# Mutations in a minibinder against a phage TIGR02594 family protein

The target is a TIGR02594 family protein from an uncultured Caudovirales phage.

Target sequence: MKPQQTHLPNTPELMIQVALGEVGYVEGPKDNETKYGAFTKHNFQPWCGSFLMWCAKKAGVTIPNVVSVIDGMEAFKQLDRLREKPRVGDLAFFNFTKGPIPQHVGLVVEVNQAGVITCVEGNTSSKNQANGGQVEKKPRPTLFVLAYGRPKYTKPATEKVASDANN

Starting binder sequence: DDDEDDENMTEDDREFQRRMKKFKNENLDENAKTVEGQIAVLTKLLMIYKEMKENPGDYSKEMFKIFFRFLKKILKVMKKFLEELAKQ

Modelled complex:
Amino acid sequence: MKPQQTHLPNTPELMIQVALGEVGYVEGPKDNETKYGAFTKHNFQPWCGSFLMWCAKKAGVTIPNVVSVIDGMEAFKQLDRLREKPRVGDLAFFNFTKGPIPQHVGLVVEVNQAGVITCVEGNTSSKNQANGGQVEKKPRPTLFVLAYGRPKYTKPATEKVASDANN
Amino acid sequence: DDDEDDENMTEDDREFQRRMKKFKNENLDENAKTVEGQIAVLTKLLMIYKEMKENPGDYSKEMFKIFFRFLKKILKVMKKFLEELAKQ
């Protein structure tokens, strides 16, 4: 049995733990009605950015306001925090080839092999179309990522439990 | 063929074609000459297709046509590399 671990605030580990804990959340009962939108005061509208604002608050992570995906990516750019290659804990800004601007945002929780990342995302729906958007963990090809917004995480100084650098 | 322009293509379709062309060029280098590299390329192609198939309202019919055109080209090149590996 592995021991239970607590992650420090403002770390990719805690941000990811918070986001994974929300997997399975479904909007409703009204369209785009979520606790995440309520938190950001932008309820009843697309909520992929509000989800990440909520996660960041819970994890003690300072990020620009990403409720607007367009403004959020621009804010990361102005901070010189956009990157071309993925890292665990990044915010992936997606463009699904509809216009030149980002359309969706997710949290990178795993960099699988070259060209594939795994994200936790709000307001997405892979196979459950009847209930609207939800929080899902899903693989994504990097073909559709414009850029990675990299929060300025605090690097933990604490010694890890005897397991290798897993997580 | 990589730069094929169809009068039915929107600017979004042309951007998808540019991305598929870049994908092909980046993935058919020395890495695709190994079995491990080819598996990685096939995995990426599968993930691209799954995204498009599972979200069909986000992708035009022309984008699917473009995807399959590039898939066919990539498979042909990868087949050539496998034939060279089999000679070793």
């Amino acid at each position: 049995m592995k021991p239970q671990q607590t992650h420090l605030p403002n770390t990719p580990e805690l941000m990811i733990q918070v986001a994974l804990g929300e997997v399975g959340y479904v909007e409703g009962p009204k369209d785009n009605e979520t606790k995440y939108g309520a938190f950001t005061k932008h309820n009843f509208q697309p909520w992929c950015g509000s989800f990440l604002m909520w996660c960041a608050k819970k994890a003690g992570v300072t990020i620009p306001n990403v409720v607007s995906v367009i403004d959020g990516m621009e804010a990361f750019k102005q901070l010189d925090r956009l990157r071309e290659k993925p890292r665990v804990g990044d915010l992936a800004f997606f463009n699904f080839t509809k216009g030149p601007i980002p359309q969706h945002v997710g949290l990178v929780v795993e960099v699988n092999q070259a060209g594939v990342i795994t994200c936790v995302e709000g307001n997405t729906s892979s196979k459950n179309q009847a209930n609207g958007g939800q929080v899902e963990k899903k693989p994504r090809p990097t073909l559709f990522v414009l850029a990675y917004g990299r929060p300025k995480y605090t690097k933990p100084a604490t010694e890890k439990v005897a397991s290798d650098a897993n997580n | 063929d990589d730069d094929e322009d169809d009068e039915n293509m929107t600017e979004d379709d042309r951007e998808f074609q540019r991305r598929m062309k870049k994908f092909k060029n980046e993935n058919l280098d020395e890495n695709a000459k190994t079995v491990e590299g080819q598996i990685a390329v096939l995995t990426k192609l599968l993930m691209i297709y799954k995204e498009m198939k599972e979200n069909p309202g986000d992708y035009s019919k022309e984008m699917f046509k473009i995807f399959f055109r590039f898939l066919k080209k990539i498979l042909k090149v990868m087949k050539k590399f496998l034939e060279e590996l089999a000679k070793q």

All structures and effects on binding are computed predictions, not measurements.

## The target's Phe96–Gly99 loop

Round 1 mutates binder aspartate 12 to glutamine, and the variant is predicted to bind more weakly than the starting design, the first incumbent. From helix 1, Asp12 lies against target Thr97 and Lys98 and hydrogen-bonds to the Gly99 backbone. The variant has no reliable pose, but a longer, neutral side chain plausibly fits this site less well.

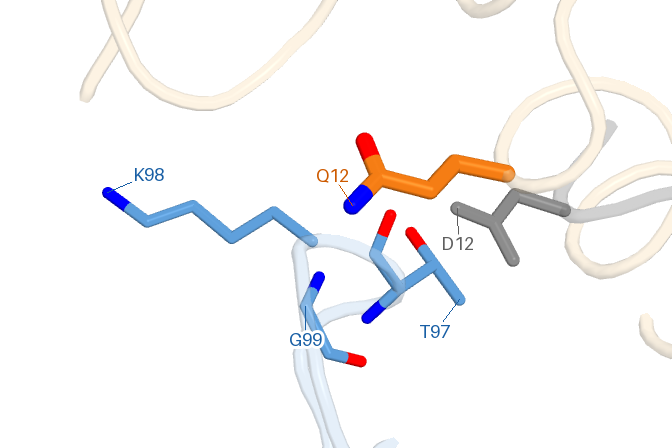
Aspartate 12 to glutamine beside target Thr97, Lys98 and Gly99, with the old side chain gray, the new one orange and target residues blue. The close-ups each come from a single predicted structure, whose polar contacts are dashed; the text counts only contacts that most of the models share.

Round 2 changes binder aspartate 12 to serine and is inferior by the score. The complex is not modelled with confidence. Serine can form hydrogen bonds, but it is uncharged and may be too short to reach target Gly99.

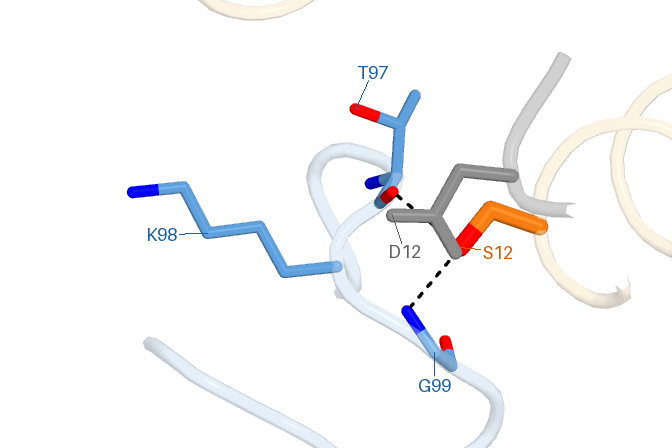
Aspartate 12 to serine, shown with target Thr97, Lys98 and Gly99.

In round 3, binder tyrosine 59 to histidine leaves predicted binding about level, and the incumbent stays. Tyr59 sits in a binder loop, resting on target Phe96 and Phe144. Histidine offers a smaller, more polar ring, but the variant's placement is too uncertain to show whether it keeps those contacts.

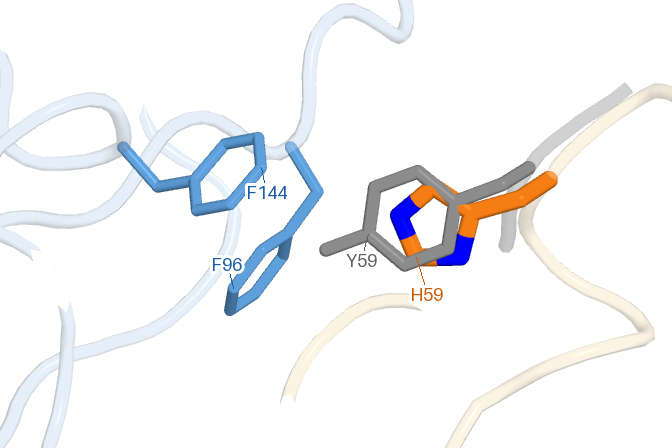
Tyrosine 59 to histidine, laid onto the earlier design's pose, with target Phe96 and Phe144.

Round 4 takes binder aspartate 12 to glutamate, and the model predicts weaker binding, again without a dependable pose. Glutamate preserves the charge and adds a methylene group. Together, the three replacements suggest that the site beside target Gly99 prefers a carboxylate at aspartate's particular reach.

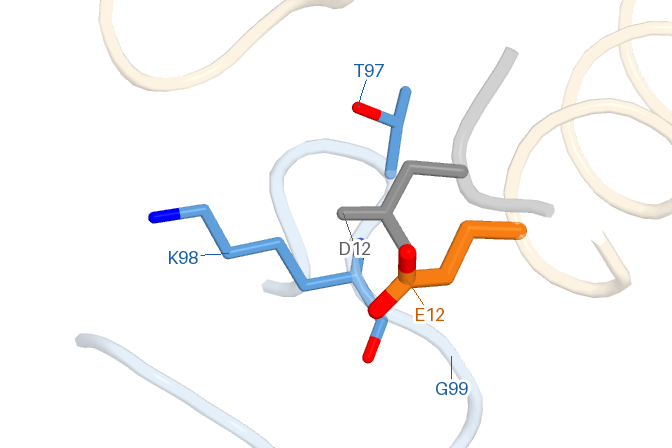
Aspartate 12 to glutamate next to target Thr97, Lys98 and Gly99.

## The surface around target Pro141, Leu143 and Phe144

Round 5, binder glutamate 51 to phenylalanine, is inferior to the incumbent by the score. Glu51, in helix 2, lies against target Phe96, Pro141 and Phe144 and forms a salt bridge with Arg140. A ring might suit the nonpolar neighbors, but it adds bulk and cannot pair with arginine. No trustworthy pose emerges to distinguish these effects.

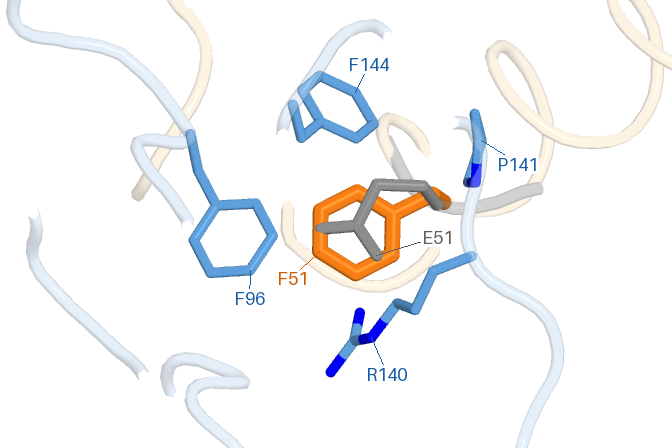
Glutamate 51 to phenylalanine among target Phe96, Arg140, Pro141 and Phe144.

With binder phenylalanine 16 to leucine in round 6, predicted binding is essentially unchanged, and the mutation is not kept. In helix 1, Phe16 touches target Thr97 and Phe144, whereas leucine retains only Thr97. The contact between the two aromatic rings therefore appears to contribute little.

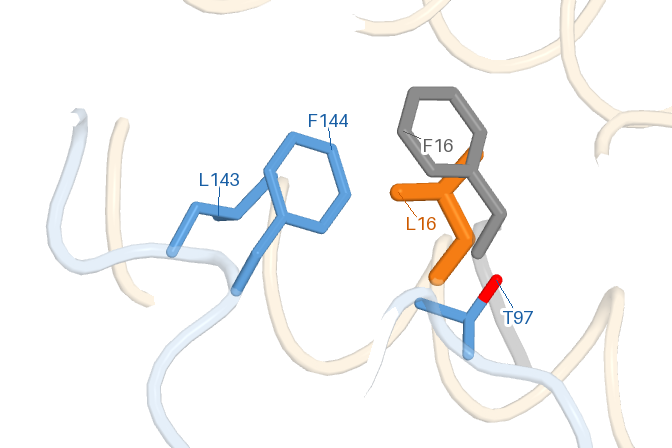
Phenylalanine 16 to leucine, with target Thr97, Leu143 and Phe144.

Round 7 mutates binder isoleucine 48 to tyrosine, which is predicted to bind more weakly. Ile48 extends from helix 2 onto a hydrophobic patch formed by target Pro141, Leu143 and Phe144. The variant cannot be placed confidently; a likely explanation is that a large ring with a polar hydroxyl crowds a space suited to a compact aliphatic group.

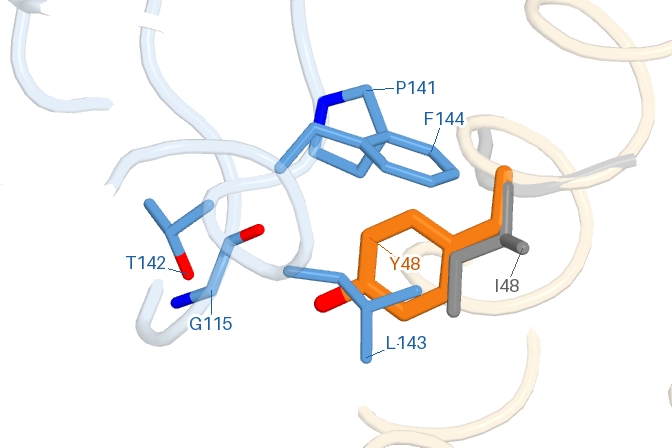
Isoleucine 48 to tyrosine, laid onto the earlier design's pose, near target Pro141, Leu143 and Phe144.

In round 8, binder arginine 19 to asparagine proves inferior by the score. From helix 1, Arg19 hydrogen-bonds to the side chain of target Asn95 and the backbones of Asn95 and Leu143, while lying against Thr97 and Leu143. It thus links two target loops. The variant's pose is unresolved, but asparagine is probably too short to do the same.

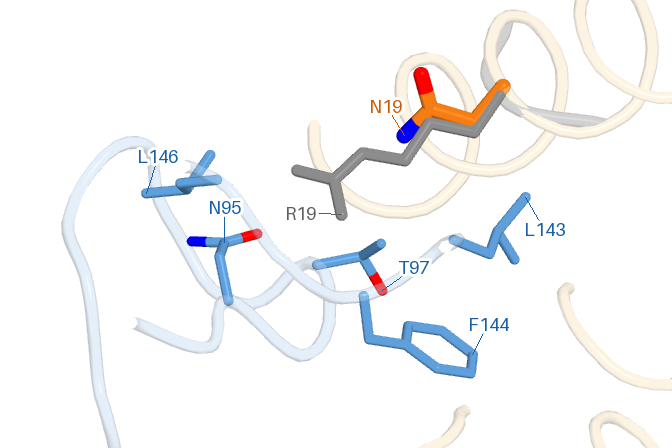
Arginine 19 to asparagine, laid onto the earlier design's pose, with target Asn95, Thr97 and Leu143.

Round 9 changes binder arginine 19 to lysine. Predicted binding is weaker, and no convincing pose is found. Lysine keeps the positive charge and much of the length, so the result points to arginine's flat guanidinium group, which can donate hydrogen bonds to several spaced acceptors at once.

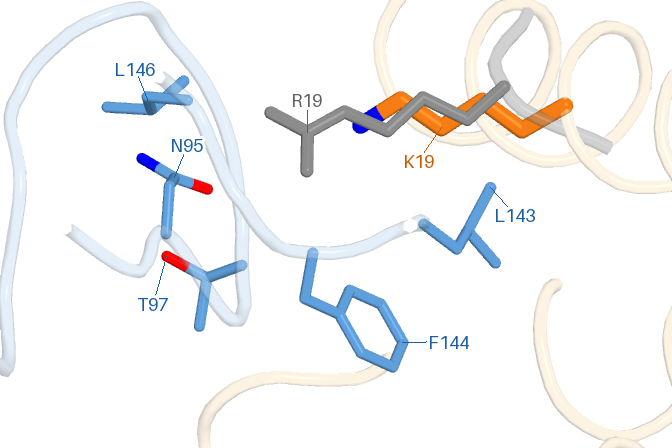
Arginine 19 to lysine beside target Asn95, Thr97 and Leu143.

## Charged side chains facing the target's loops

Round 10 mutates binder aspartate 58 to asparagine, and the variant is predicted to bind far more tightly. Asp58, in a binder loop, lies against target Lys98 and forms a salt bridge with it, whereas Asn58 only grazes Phe96, Thr97 and Lys98. Elsewhere, binder Lys44 gains contact with target Val116. These changes do not readily explain so large a gain, though an exposed salt bridge often yields little because water solvates both partners well. The Asn58 design becomes the incumbent.

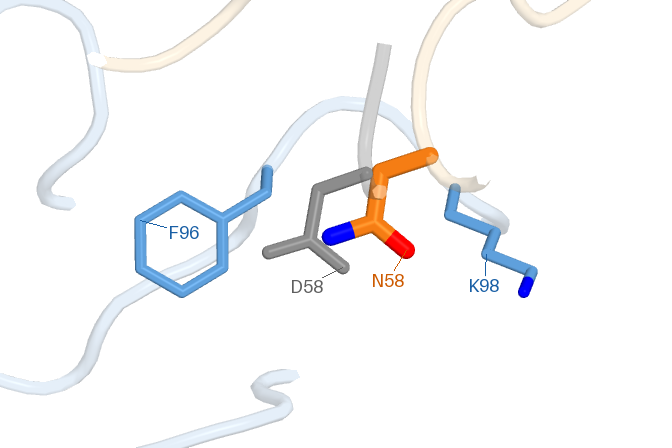
Aspartate 58 to asparagine, shown with target Phe96 and Lys98.

In round 11, binder arginine 19 to glutamine is far inferior to the new incumbent by the score. The variant lacks a credible pose. Glutamine's amide can donate hydrogen bonds but is shorter and neutral, and like asparagine and lysine it probably cannot reproduce arginine's network around target Asn95.

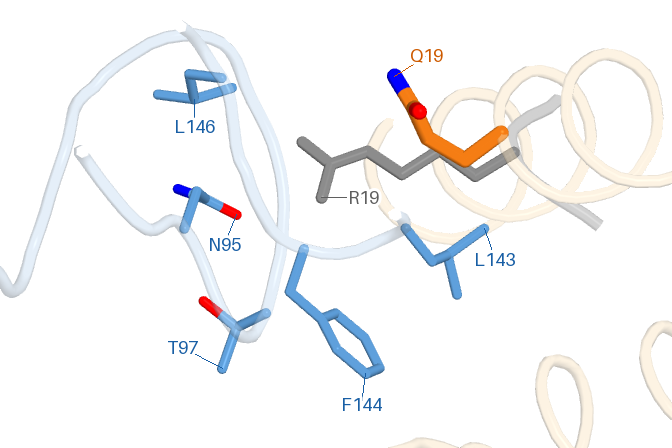
Arginine 19 to glutamine near target Asn95, Thr97 and Leu143.

Weaker binding is predicted for round 12, binder glutamate 51 to methionine. In the incumbent, Glu51 touches target Phe96 and Phe144 and pairs with Arg140. Methionine keeps both aromatic contacts and adds Pro141, but gives up the salt bridge. Since phenylalanine is also unfavorable here, extra nonpolar surface seems a poor exchange for a carboxylate near Arg140.

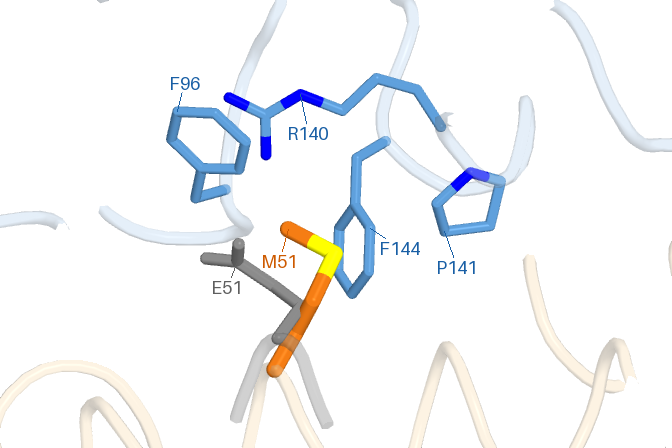
Glutamate 51 to methionine among target Phe96, Arg140, Pro141 and Phe144.

## The two binder helices along the target

Round 13 changes binder lysine 44 to alanine and is far superior by the score. Lys44, in helix 2, hydrogen-bonds to the backbone of target Ala114 and rests on Val116, while alanine only brushes Ala114, Gly115 and Val116.

The contacts of helix 1 change as well. Binder Met20 now meets target Leu143, binder Asn27 meets target Ala114, and binder Asn31 hydrogen-bonds to target Gln113. Meanwhile, binder Asp12 and Phe16 lose contact with target Thr97, and binder Glu51 loses its salt bridge to Arg140, so that pairing is not indispensable. Removing the long lysine may let the helices settle closer to this part of the target. The design carrying both Ala44 and Asn58 becomes the incumbent.

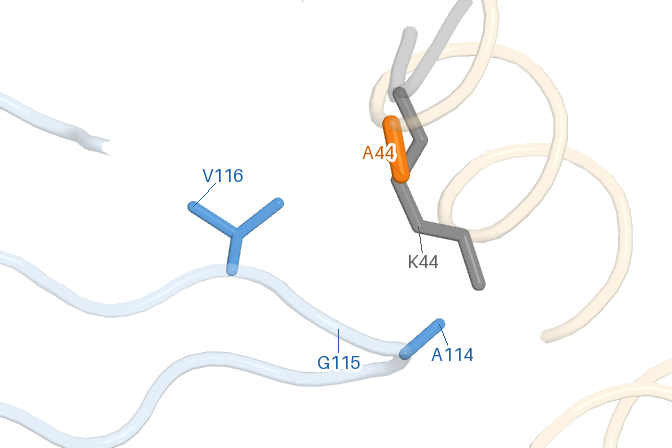
Lysine 44 to alanine opposite target Ala114, Gly115 and Val116.

Round 14 applies binder aspartate 12 to glutamate to this incumbent, and the variant is predicted to bind more weakly. Asp12 hydrogen-bonds to the target Gly99 backbone; glutamate loses that bond and makes only faint contact with Thr97 and Lys98. Binder Glu15 and Phe16 gain contact with target Lys98, and binder Arg19 picks up a hydrogen bond to the Gly99 backbone, but these evidently do not compensate. As in round 4, side-chain length appears to matter.

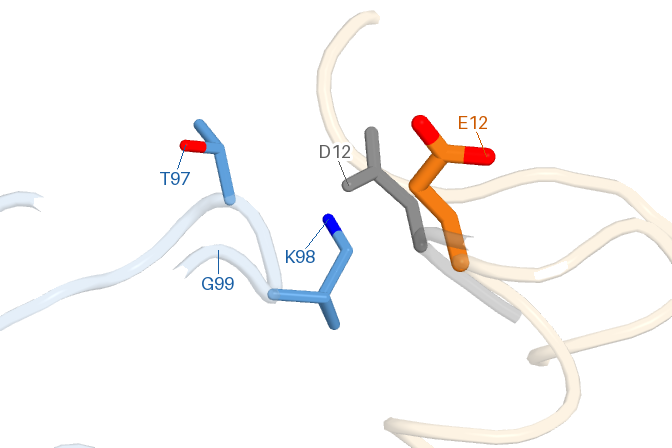
Aspartate 12 to glutamate, with target Thr97, Lys98 and Gly99.

For round 15, binder asparagine 31 to aspartate, the prediction is much weaker binding. Asn31, in helix 1, hydrogen-bonds to target Gln113, whereas aspartate keeps no stable contact with the target. Binder Arg19 again gains a bond to the target Gly99 backbone. The two side chains at position 31 are nearly the same shape, so the likely cause is the loss of the amide's hydrogen-bond donor, the added negative charge, or both.

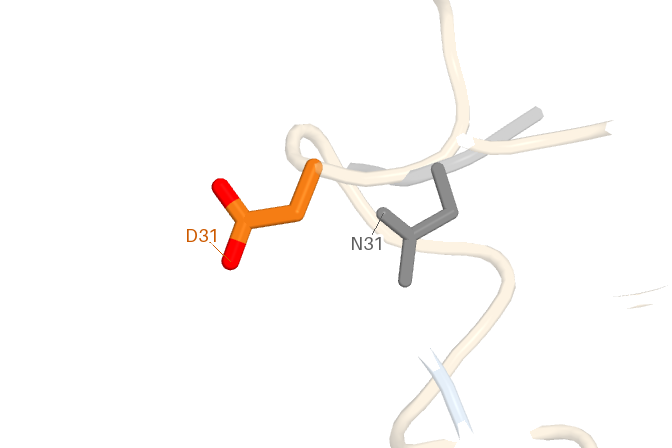
Asparagine 31 to aspartate, with the old binder laid onto the new pose and no target residue close enough to be drawn.

Round 16 mutates binder isoleucine 48 to tyrosine in the current incumbent, and the result is far inferior by the score. Ile48 still sits on target Pro141, Leu143 and Phe144, and the tyrosine variant again has no reliable pose. The agreement with round 7 supports the inference that this patch has little room for a bulky, polar ring.

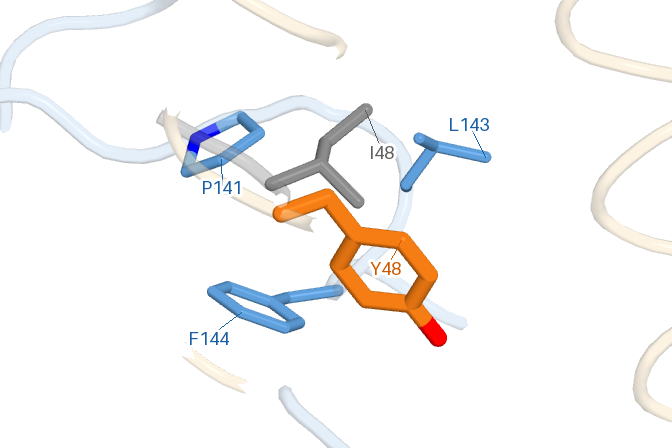
Isoleucine 48 to tyrosine against target Pro141, Leu143 and Phe144.

## What the target favors

The best design is that of round 13, combining aspartate 58 to asparagine with lysine 44 to alanine. It is predicted to bind far more tightly than the starting design, and its interface is modelled with confidence.

Final binder sequence: DDDEDDENMTEDDREFQRRMKKFKNENLDENAKTVEGQIAVLTALLMIYKEMKENPGNYSKEMFKIFFRFLKKILKVMKKFLEELAKQ

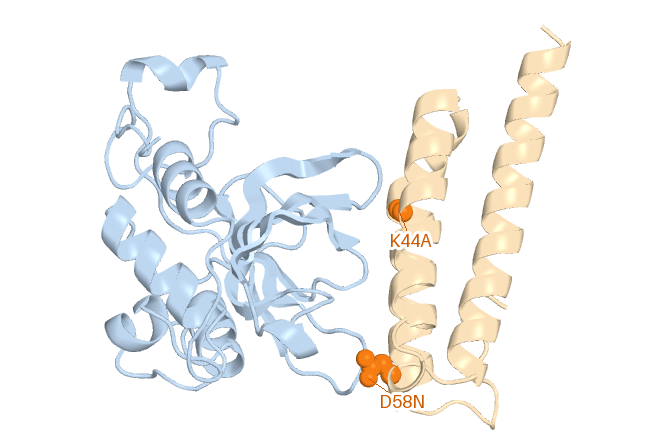
The whole final complex, with the target pale blue, the binder pale orange and the side chains that differ from the start as orange spheres.

The predictions favor a compact hydrophobic center, with binder Ile48 on target Pro141, Leu143 and Phe144. Binder Met47 covers target Val116 and Pro139 through Pro141, binder Met20 meets target Leu143, and binder Asn27 and Ala40 touch target Ala114 and Gln113, respectively, although these four positions are untested.

Around this center, the predictions favor closely matched polar groups on the binder: aspartate at 12 for the target Gly99 backbone, arginine at 19 for target Asn95, and a neutral amide at 31 for target Gln113. Beside target Phe96 and Phe144, glutamate at 51 is preferred to either hydrophobic replacement. Binder Tyr59 hydrogen-bonds to the target Phe96 backbone and touches Phe144, though histidine there, like leucine at 16, makes little predicted difference in the starting design.

The features to avoid, by the same predictions, are tyrosine at 48, aspartate at 31, and even conservative replacements at 12 and 19. Small alanine is favored over lysine at 44, and neutral asparagine over aspartate at 58. Both mutations remove a polar interaction, so a modelled hydrogen bond or salt bridge is not by itself a reason to keep a residue.